Substitutions in a minibinder against bacterial ribosomal protein bS6

The target is small ribosomal subunit protein bS6: MERKYEGCFLLKTELTDEENEQEISFIEGQISNNGGKIVNNEIWGKKYLAYPIKKKTEAFYYFVYFTALPDSLALITEGLRRRENILRYLFLQRKRFPDLEKKEQV

The starting binder is a 73-residue minibinder: GPFFDASGRITFAGFMAAMEEAAKIKDPRKRRRAAIEIILPYLSYNRLTPDDLKILEDFLDKHYGVEEIKFNQ

Modelled complex:
């Protein structure tokens, strides 16, 4: 049975816009190419951390919401381990996706 | 007190107290944001005992609809 996941990512704040786009595209590619189906995402941007991570006091917060089989999640995360620009990540299995703010612009 | 250890780092009890305060926020979106800002840094430094993990998962189920934490690292 497919499950609902929230992928929570902390990226380095030193990334250029291009590097941010590359990391996000890589994360989403790992999901899509390994049996996940992305339903939404959320970018919070740069925020101060309550505790330093790898001597960093800030991180760029990125969230992706997707469905996948539990076995697919292991495949999705295998490539993420080597991404030096990803400071931390975790996945939350959820009963339902959270309500997100509208992303619609002018 | 019980919320900080001898080195000044937050304990699991202190972490759960902060999570309980965040759960009192009325706006569901602000409540979720506050919880995430507490949880992600804490879990980056701390591995939980099975008993503590069960406590956290039950709390997240009750307040945030989270069934399980996966790939915490």
């Amino acid at each position: 049975m497919e499950r609902k996941y929230e992928g929570c990512f902390l990226l380095k704040t030193e990334l250029t816009d291009e590097e941010n786009e590359q990391e996000i595209s890589f994360i989403e590619g790992q999901i899509s190419n390994n049996g996940g189906k992305i339903v939404n995402n959320e970018i919070w941007g740069k925020k101060y951390l309550a505790y330093p991570i790898k001597k960093k006091t800030e991180a760029f917060y990125y969230f992706v919401y997707f469905t996948a089989l539990p076995d697919s999640l292991a495949l999705i995360t295998e490539g993420l381990r080597r991404r030096e620009n990803i400071l931390r990540y975790l996945f939350l299995q959820r009963k339902r996706f959270p309500d997100l703010e509208k992303k619609e612009q002018v | 007190g019980p919320f900080f250890d001898a080195s000044g780092r937050i304990t699991f009890a202190g972490f759960m107290a902060a999570m309980e305060e965040a759960a009192k926020i009325k706006d569901p979106r602000k409540r979720r944001r506050a919880a995430i800002e507490i949880i992600l840094p804490y879990l980056s430094y701390n591995r939980l005992t099975p008993d503590d993990l069960k406590i956290l998962e039950d709390f997240l189920d009750k307040h945030y609809g989270v069934e399980e934490i996966k790939f915490n690292q």

All structures and binding effects here are predicted, not measured.

1. Q: How do p.Arg32Ala and p.Ser44Ala affect the predicted favourability of binding? A: It goes down. Arg32, in the binder's second helix, forms salt bridges with target Glu6 and Glu42 and a hydrogen bond with Tyr65, none of which alanine can make. Ala44 also loses serine's contacts with target Ile53 and the Arg88 backbone hydrogen bond. Either loss could matter, and the starting binder remains the incumbent.

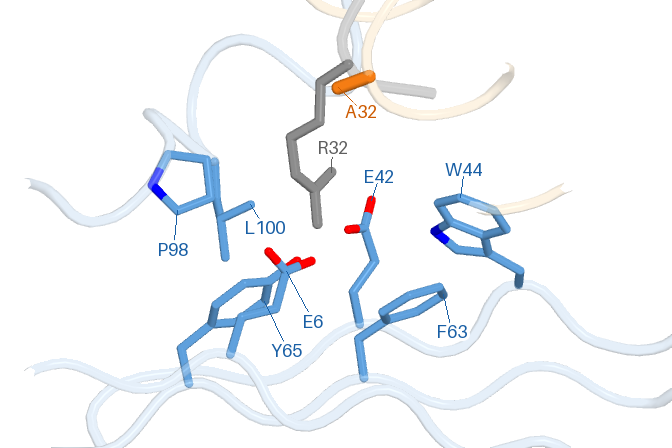
p.Arg32Ala near target Glu6, Glu42 and Tyr65, with the old side chain gray, the new one orange and target residues blue. Here and below, any dashes link polar atoms that lie close in one sampled model; the description keeps to bonds found in a majority of the models.

2. Q: What is the call on p.Glu68Pro: keep, cut or indifferent? A: Cut; predicted binding worsens greatly. Glu68 lies in the binder's strand, hydrogen bonded backbone to backbone with target Gln93. Proline has no amide hydrogen and fits strands poorly, which probably explains why this bond disappears, along with neighbouring bonds to target Gln93 and Arg94.

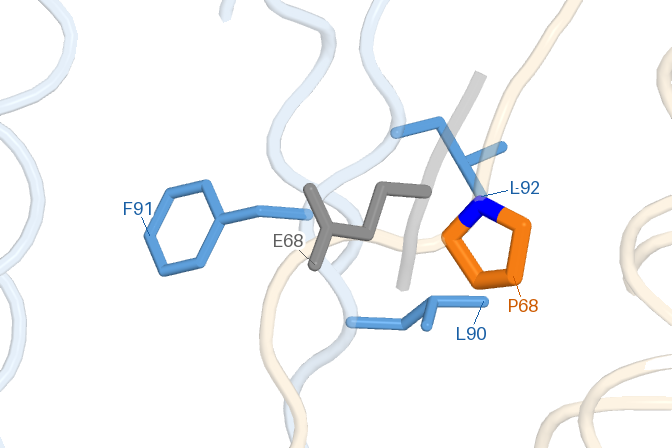
p.Glu68Pro near target Leu90, Phe91 and Leu92, with the old binder overlaid on the new pose.

3. Q: Which bin suits p.Ile10Met: stronger binder, weaker binder or no change? A: No change is predicted, and the incumbent stays. Ile10, in a binder loop, rests against target Tyr51, whereas methionine only grazes it. This contact seems to contribute little.

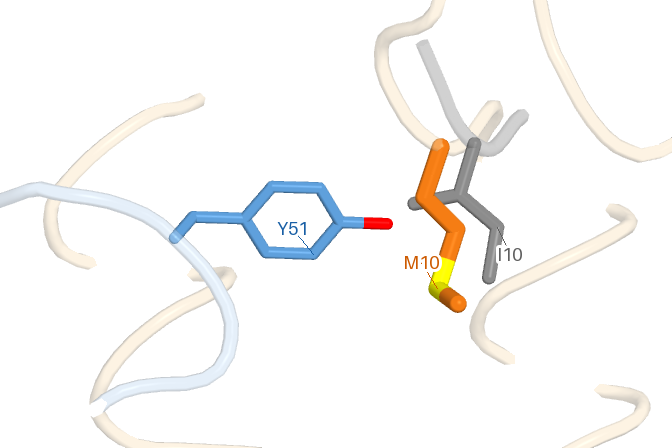
p.Ile10Met beside target Tyr51.

4. Q: Should the design with p.Glu37Ala and p.Ile69Thr bind worse than the incumbent? A: Yes, far worse by prediction, so it is dropped. Ala37, in the second helix, gives up a salt bridge with target Lys47. Thr69, in the strand, still meets target Leu92, but offers a smaller, more polar surface than isoleucine. This design cannot separate the two effects.

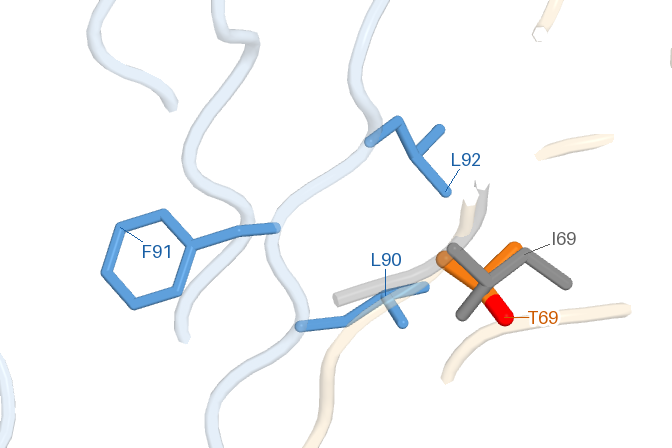
p.Ile69Thr near target Leu90, Phe91 and Leu92.

5. Q: Is predicted binding worse or better with p.Pro41Gln? A: Better, and this becomes the incumbent. Pro41, in the second helix, simply leans on target Tyr51. Glutamine reaches target Leu49 and Ala50 and hydrogen bonds to the backbone of Ala50 and Tyr51. Satisfying this loop's polar backbone plausibly explains the gain, and removing a helical proline may help too.

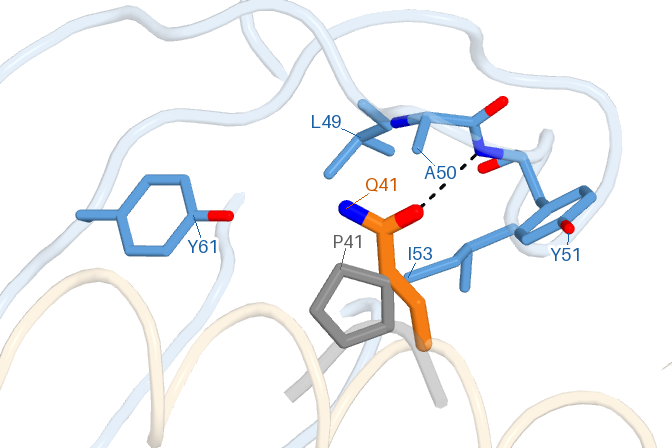
p.Pro41Gln near target Leu49, Ala50 and Tyr51.

6. Q: What happens to the predicted favourability of binding with p.Val66Ile and p.Ile69Arg? A: It falls sharply, and both are discarded. Binder Val66 and Ile69 together cover target Leu90, Leu92 and Arg94. Afterwards the binder shifts, with Ile66 against target Arg96 and Arg69 only brushing Pro98 and Asp99. A charge probably suits the leucine patch poorly, though Ile66 may share the blame.

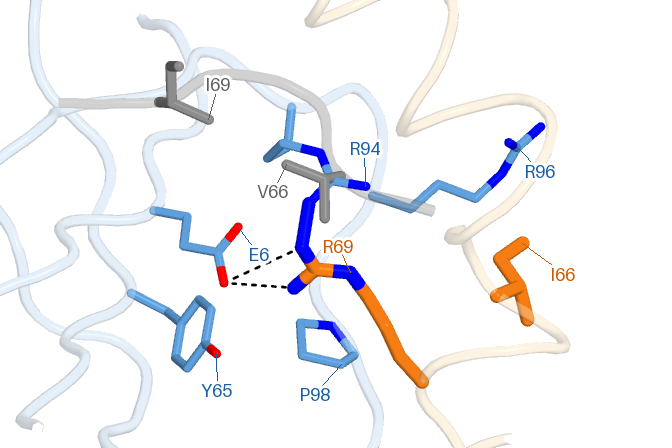
p.Ile69Arg and p.Val66Ile near target Arg94, Arg96 and Pro98, with the old binder overlaid on the new pose.

7. Q: Keep, cut or indifferent for p.Arg32Phe with p.Tyr64Gln? A: Cut; predicted binding is much worse. Phe32 lies against target Glu6, Leu92 and Arg94, but cannot replace arginine's salt bridges or its hydrogen bond to Tyr65. Gln64, in the third helix, preserves the backbone bond to target Arg94. The lost charge is the likelier cause, although it is not isolated.

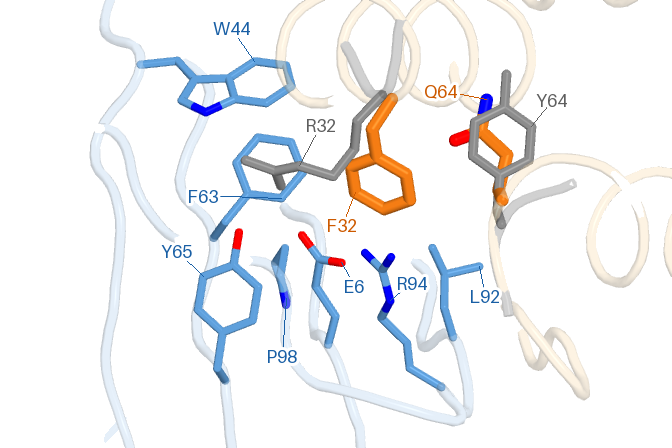
p.Arg32Phe and p.Tyr64Gln near target Glu6, Tyr65, Leu92 and Arg94.

8. Q: Do p.Arg32Lys and p.Glu67His give a stronger binder, a weaker binder or no change? A: No change is predicted, so neither is adopted. Lys32 loses target Glu42 but keeps the Glu6 salt bridge and Tyr65 hydrogen bond. His67 loses a side-chain bond to target Gln93 while retaining the backbone pairing. Alongside designs 1 and 7, this suggests that position 32 needs a positive charge.

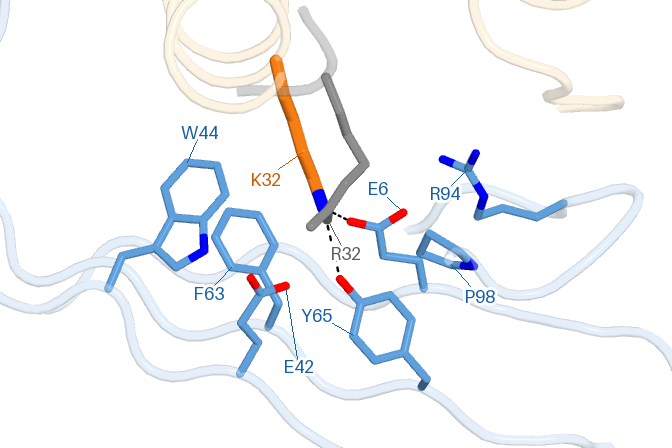
p.Arg32Lys near target Glu6, Glu42 and Tyr65.

9. Q: Is the p.Glu37Pro design expected to bind worse than the incumbent? A: No, about the same, and the incumbent stays. Glu37 now touches target Tyr61 without its earlier salt bridge, and proline touches both Tyr61 and Trp44. Glutamate appears dispensable here, which casts suspicion on Thr69 in design 4.

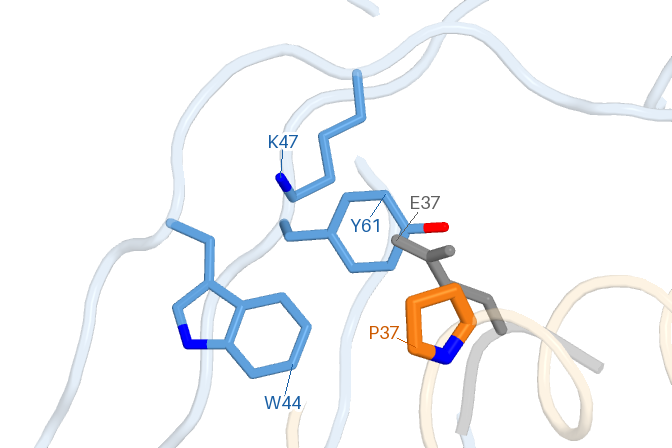
p.Glu37Pro near target Trp44, Lys47 and Tyr61.

10. Q: Is predicted binding worse or better with p.Leu43Tyr? A: Neither; it is about the same, and leucine stays. Leu43, in the second helix, only skims target Leu90, and tyrosine only skims Arg88. The larger ring apparently finds nothing to fill.

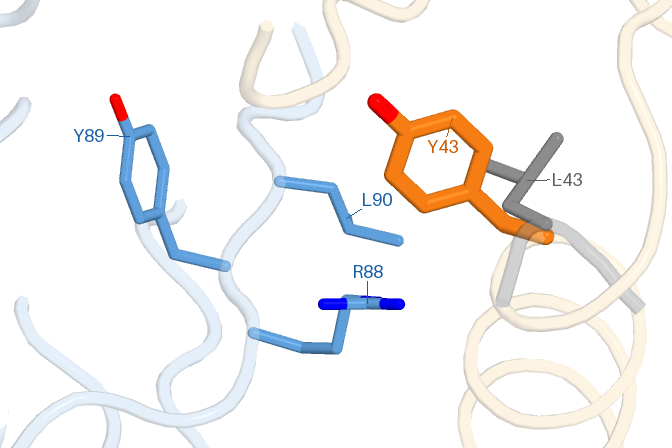
p.Leu43Tyr near target Arg88, Tyr89 and Leu90.

11. Q: How do p.Glu68Asp and p.Lys70Glu affect the predicted favourability of binding? A: It is essentially unaffected, and neither is carried forward. Asp68 keeps the backbone pairing with target Gln93. Glu70 keeps the pairing with target Phe91 and the contact with Leu73, despite the reversed charge. These strand positions seem to work mainly through their backbone.

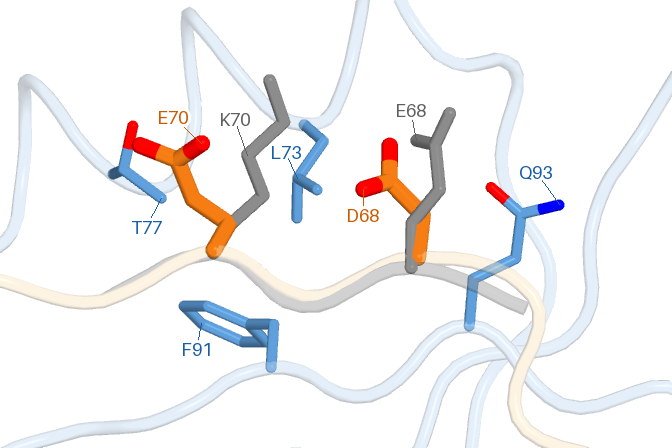
p.Lys70Glu and p.Glu68Asp near target Leu73, Phe91 and Gln93.

12. Q: What is the call on p.Leu40Phe with p.Lys70Glu: keep, cut or indifferent? A: Indifferent; predicted binding is flat, and the incumbent stays. Leu40, in the second helix, contacts target Leu10 and Leu90, and phenylalanine extends this to Cys8, Tyr61, Arg88 and Tyr89. Glu70 keeps its backbone pairing but leaves target Leu73. Meanwhile binder Ile36 loses target Cys8 and Leu92, perhaps offsetting what the ring adds.

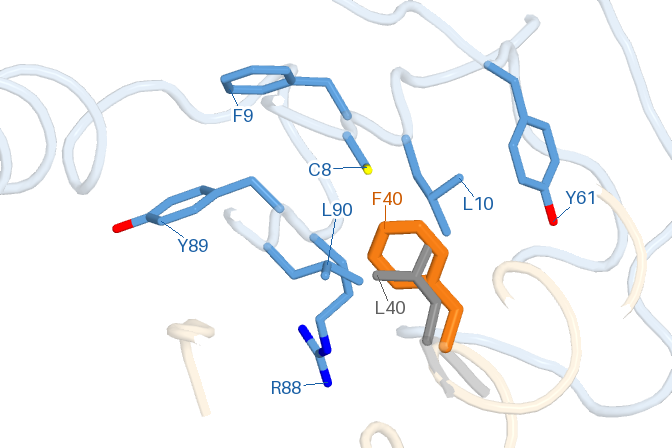
p.Leu40Phe near target Cys8, Leu10, Tyr61 and Leu90.

13. Q: Which bin suits p.Gln41Asn with p.Ile69Tyr: stronger, weaker or no change? A: A much weaker binder is predicted, so both are dropped. Asn41 touches target Tyr51 but loses glutamine's hydrogen bonds to the loop backbone, presumably because it is shorter. Tyr69 still contacts target Leu90 and Leu92, so the contacts reveal no penalty there, though its bulk may matter.

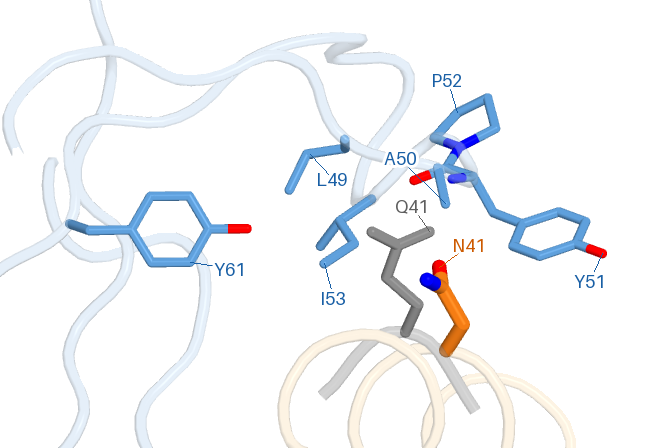
p.Gln41Asn near target Ala50 and Tyr51.

14. Q: Should the design with p.Arg33Tyr and p.Asn72Asp bind worse than the incumbent? A: No, it is predicted to bind better and becomes the incumbent. Arg33, in the second helix, sits against target Trp44 near the like-charged Lys47. Tyrosine removes that pairing, meets Trp44 and Phe63, and hydrogen bonds to Glu42. In the binder's tail, Asp72 trades contacts with target Arg88 and Tyr89 for a salt bridge with Arg81. Both changes look complementary, and neither earns sole credit.

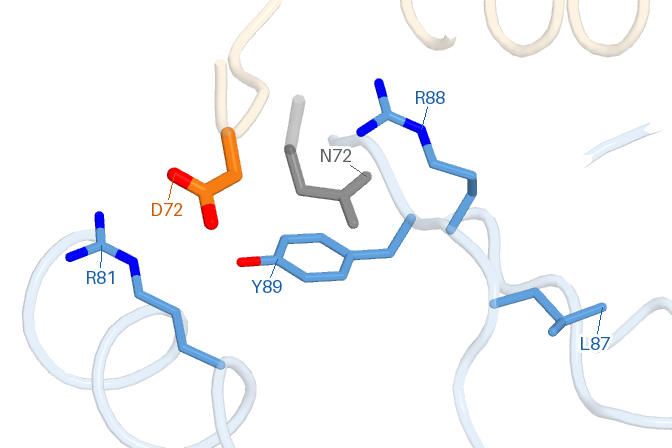
p.Asn72Asp near target Arg81, Arg88 and Tyr89.

15. Q: Is predicted binding worse or better with p.Gln41Leu and p.Asp72Tyr? A: Worse, so neither is kept. Leu41 rests against target Leu49 and Ile53 but cannot hydrogen bond to the Tyr51 backbone. Tyr72 gives up the salt bridge with target Arg81 and hardly reaches Tyr89 and Leu90. The added hydrophobic surface seems not to repay the lost polar bonds.

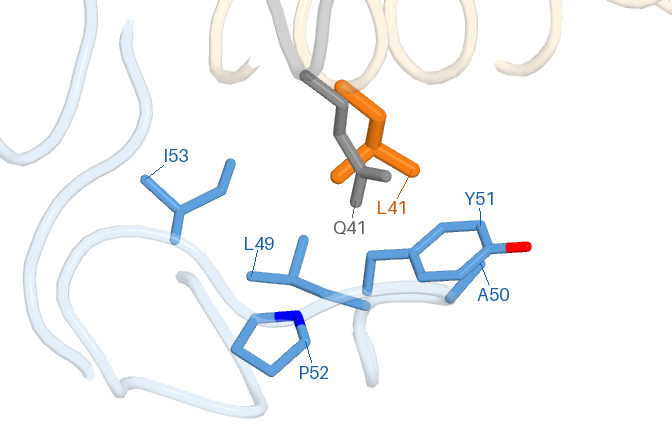
p.Gln41Leu near target Leu49, Tyr51 and Ile53.

16. Q: What do p.Ile39Phe and p.Gly65Val do to the predicted favourability of binding? A: It drops steeply, and the incumbent stays. Phe39, in the second helix, contacts target Leu90 as isoleucine does. Val65, in the loop before the strand, loses glycine's backbone bond to target Lys95, and the salt bridges from binder Asp61 and Asp72 also vanish. The loop may need a backbone shape that valine resists, although Phe39 cannot be excluded.

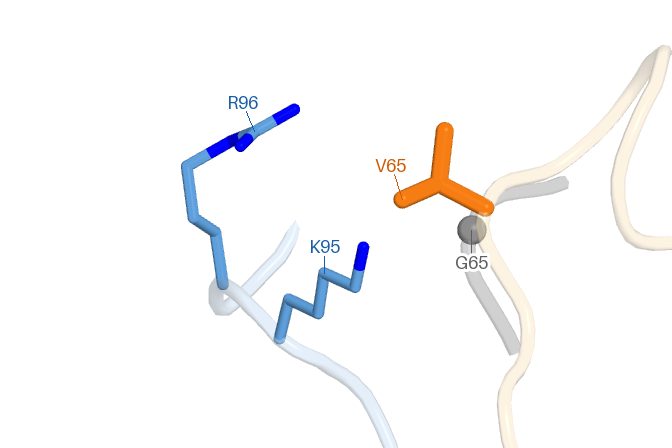
p.Gly65Val near target Lys95 and Arg96.

17. Q: Keep, cut or indifferent for p.Ile36Val with p.Leu40Phe? A: Keep; predicted binding improves, giving a new incumbent. Phe40 adds target Cys8 and Tyr61 to leucine's contacts. Val36, a helical turn away, releases target Leu92 but holds Cys8 and Phe63. Since Phe40 brings no gain beside Ile36 in design 12, the smaller neighbour may make room for it, though those designs also differ elsewhere.

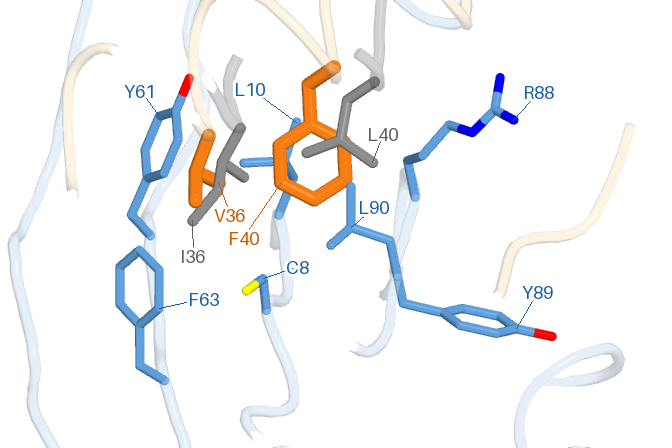
p.Leu40Phe and p.Ile36Val near target Cys8, Leu10, Tyr61, Phe63 and Leu90.

18. Q: Do p.Gln41Phe and p.Ile69Trp give a stronger binder, a weaker binder or no change? A: A far weaker binder is predicted, and both are dropped. The complex cannot be modelled reliably, so the new contacts are unknown. Phenylalanine cannot make glutamine's bonds to the target Ala50 and Tyr51 backbone, and tryptophan may be too bulky for isoleucine's place on target Leu90 and Leu92.

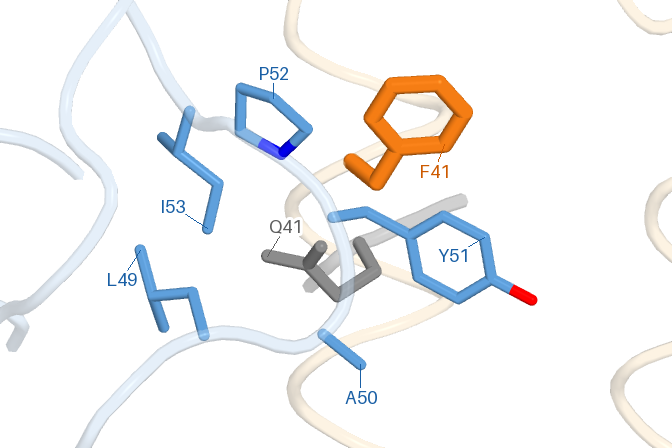
p.Gln41Phe near target Leu49, Ala50 and Tyr51.

19. Q: Should the design with p.Glu37Lys and p.Leu43Val bind worse than the incumbent? A: No, predicted binding is about the same, and the incumbent stays. Glu37 lies against target Trp44 and Tyr61, whereas lysine only brushes Tyr48 and Tyr61. Val43 loses a backbone bond to target Arg88. Binder Arg32 and Tyr33 also lose polar bonds, so the contacts do not fully explain the flat result.

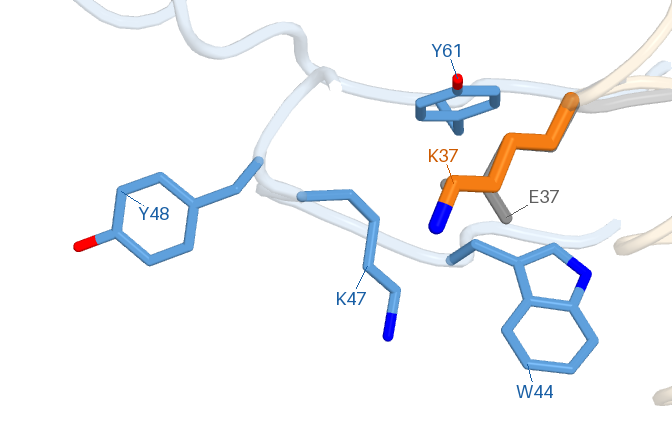
p.Glu37Lys near target Trp44, Lys47, Tyr48 and Tyr61.

The best overall is design 17, carrying p.Arg33Tyr, p.Ile36Val, p.Leu40Phe, p.Pro41Gln and p.Asn72Asp. Its interface is modelled with confidence, and it is predicted to bind far better than the starting binder.

Its sequence is: GPFFDASGRITFAGFMAAMEEAAKIKDPRKRRYAAVEIIFQYLSYNRLTPDDLKILEDFLDKHYGVEEIKFDQ

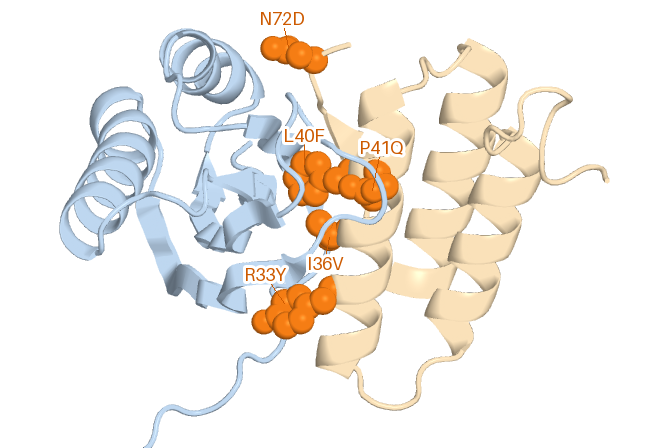
The final complex, with the target pale blue, the binder pale orange and side chains that differ from the start as orange spheres.

The predictions favour a binder that lays a helix across the target's hydrophobic sheet and pairs a strand with target Phe91 and Gln93. On the helix, they favour Phe40 with a small hydrophobic Val36 over target Cys8, Leu10, Tyr61, Phe63 and Leu90. Around this core, they favour a positive charge at binder position 32 for target Glu6, Tyr33 for target Glu42 and Trp44, and Gln41 for the backbone of target Ala50 and Tyr51. Along the strand and its flanks, they favour Gly65, Ile69 against the target's leucines, and Asp72 facing target Arg81. Binder positions 10, 37, 43, 67 and 70 tolerate the substitutions tried.

The predictions disfavour proline at binder position 68. Judging from paired substitutions, they also disfavour uncharged residues at 32, shorter or nonpolar residues at 41, valine at 65, and polar, charged or bulky aromatic residues at 69.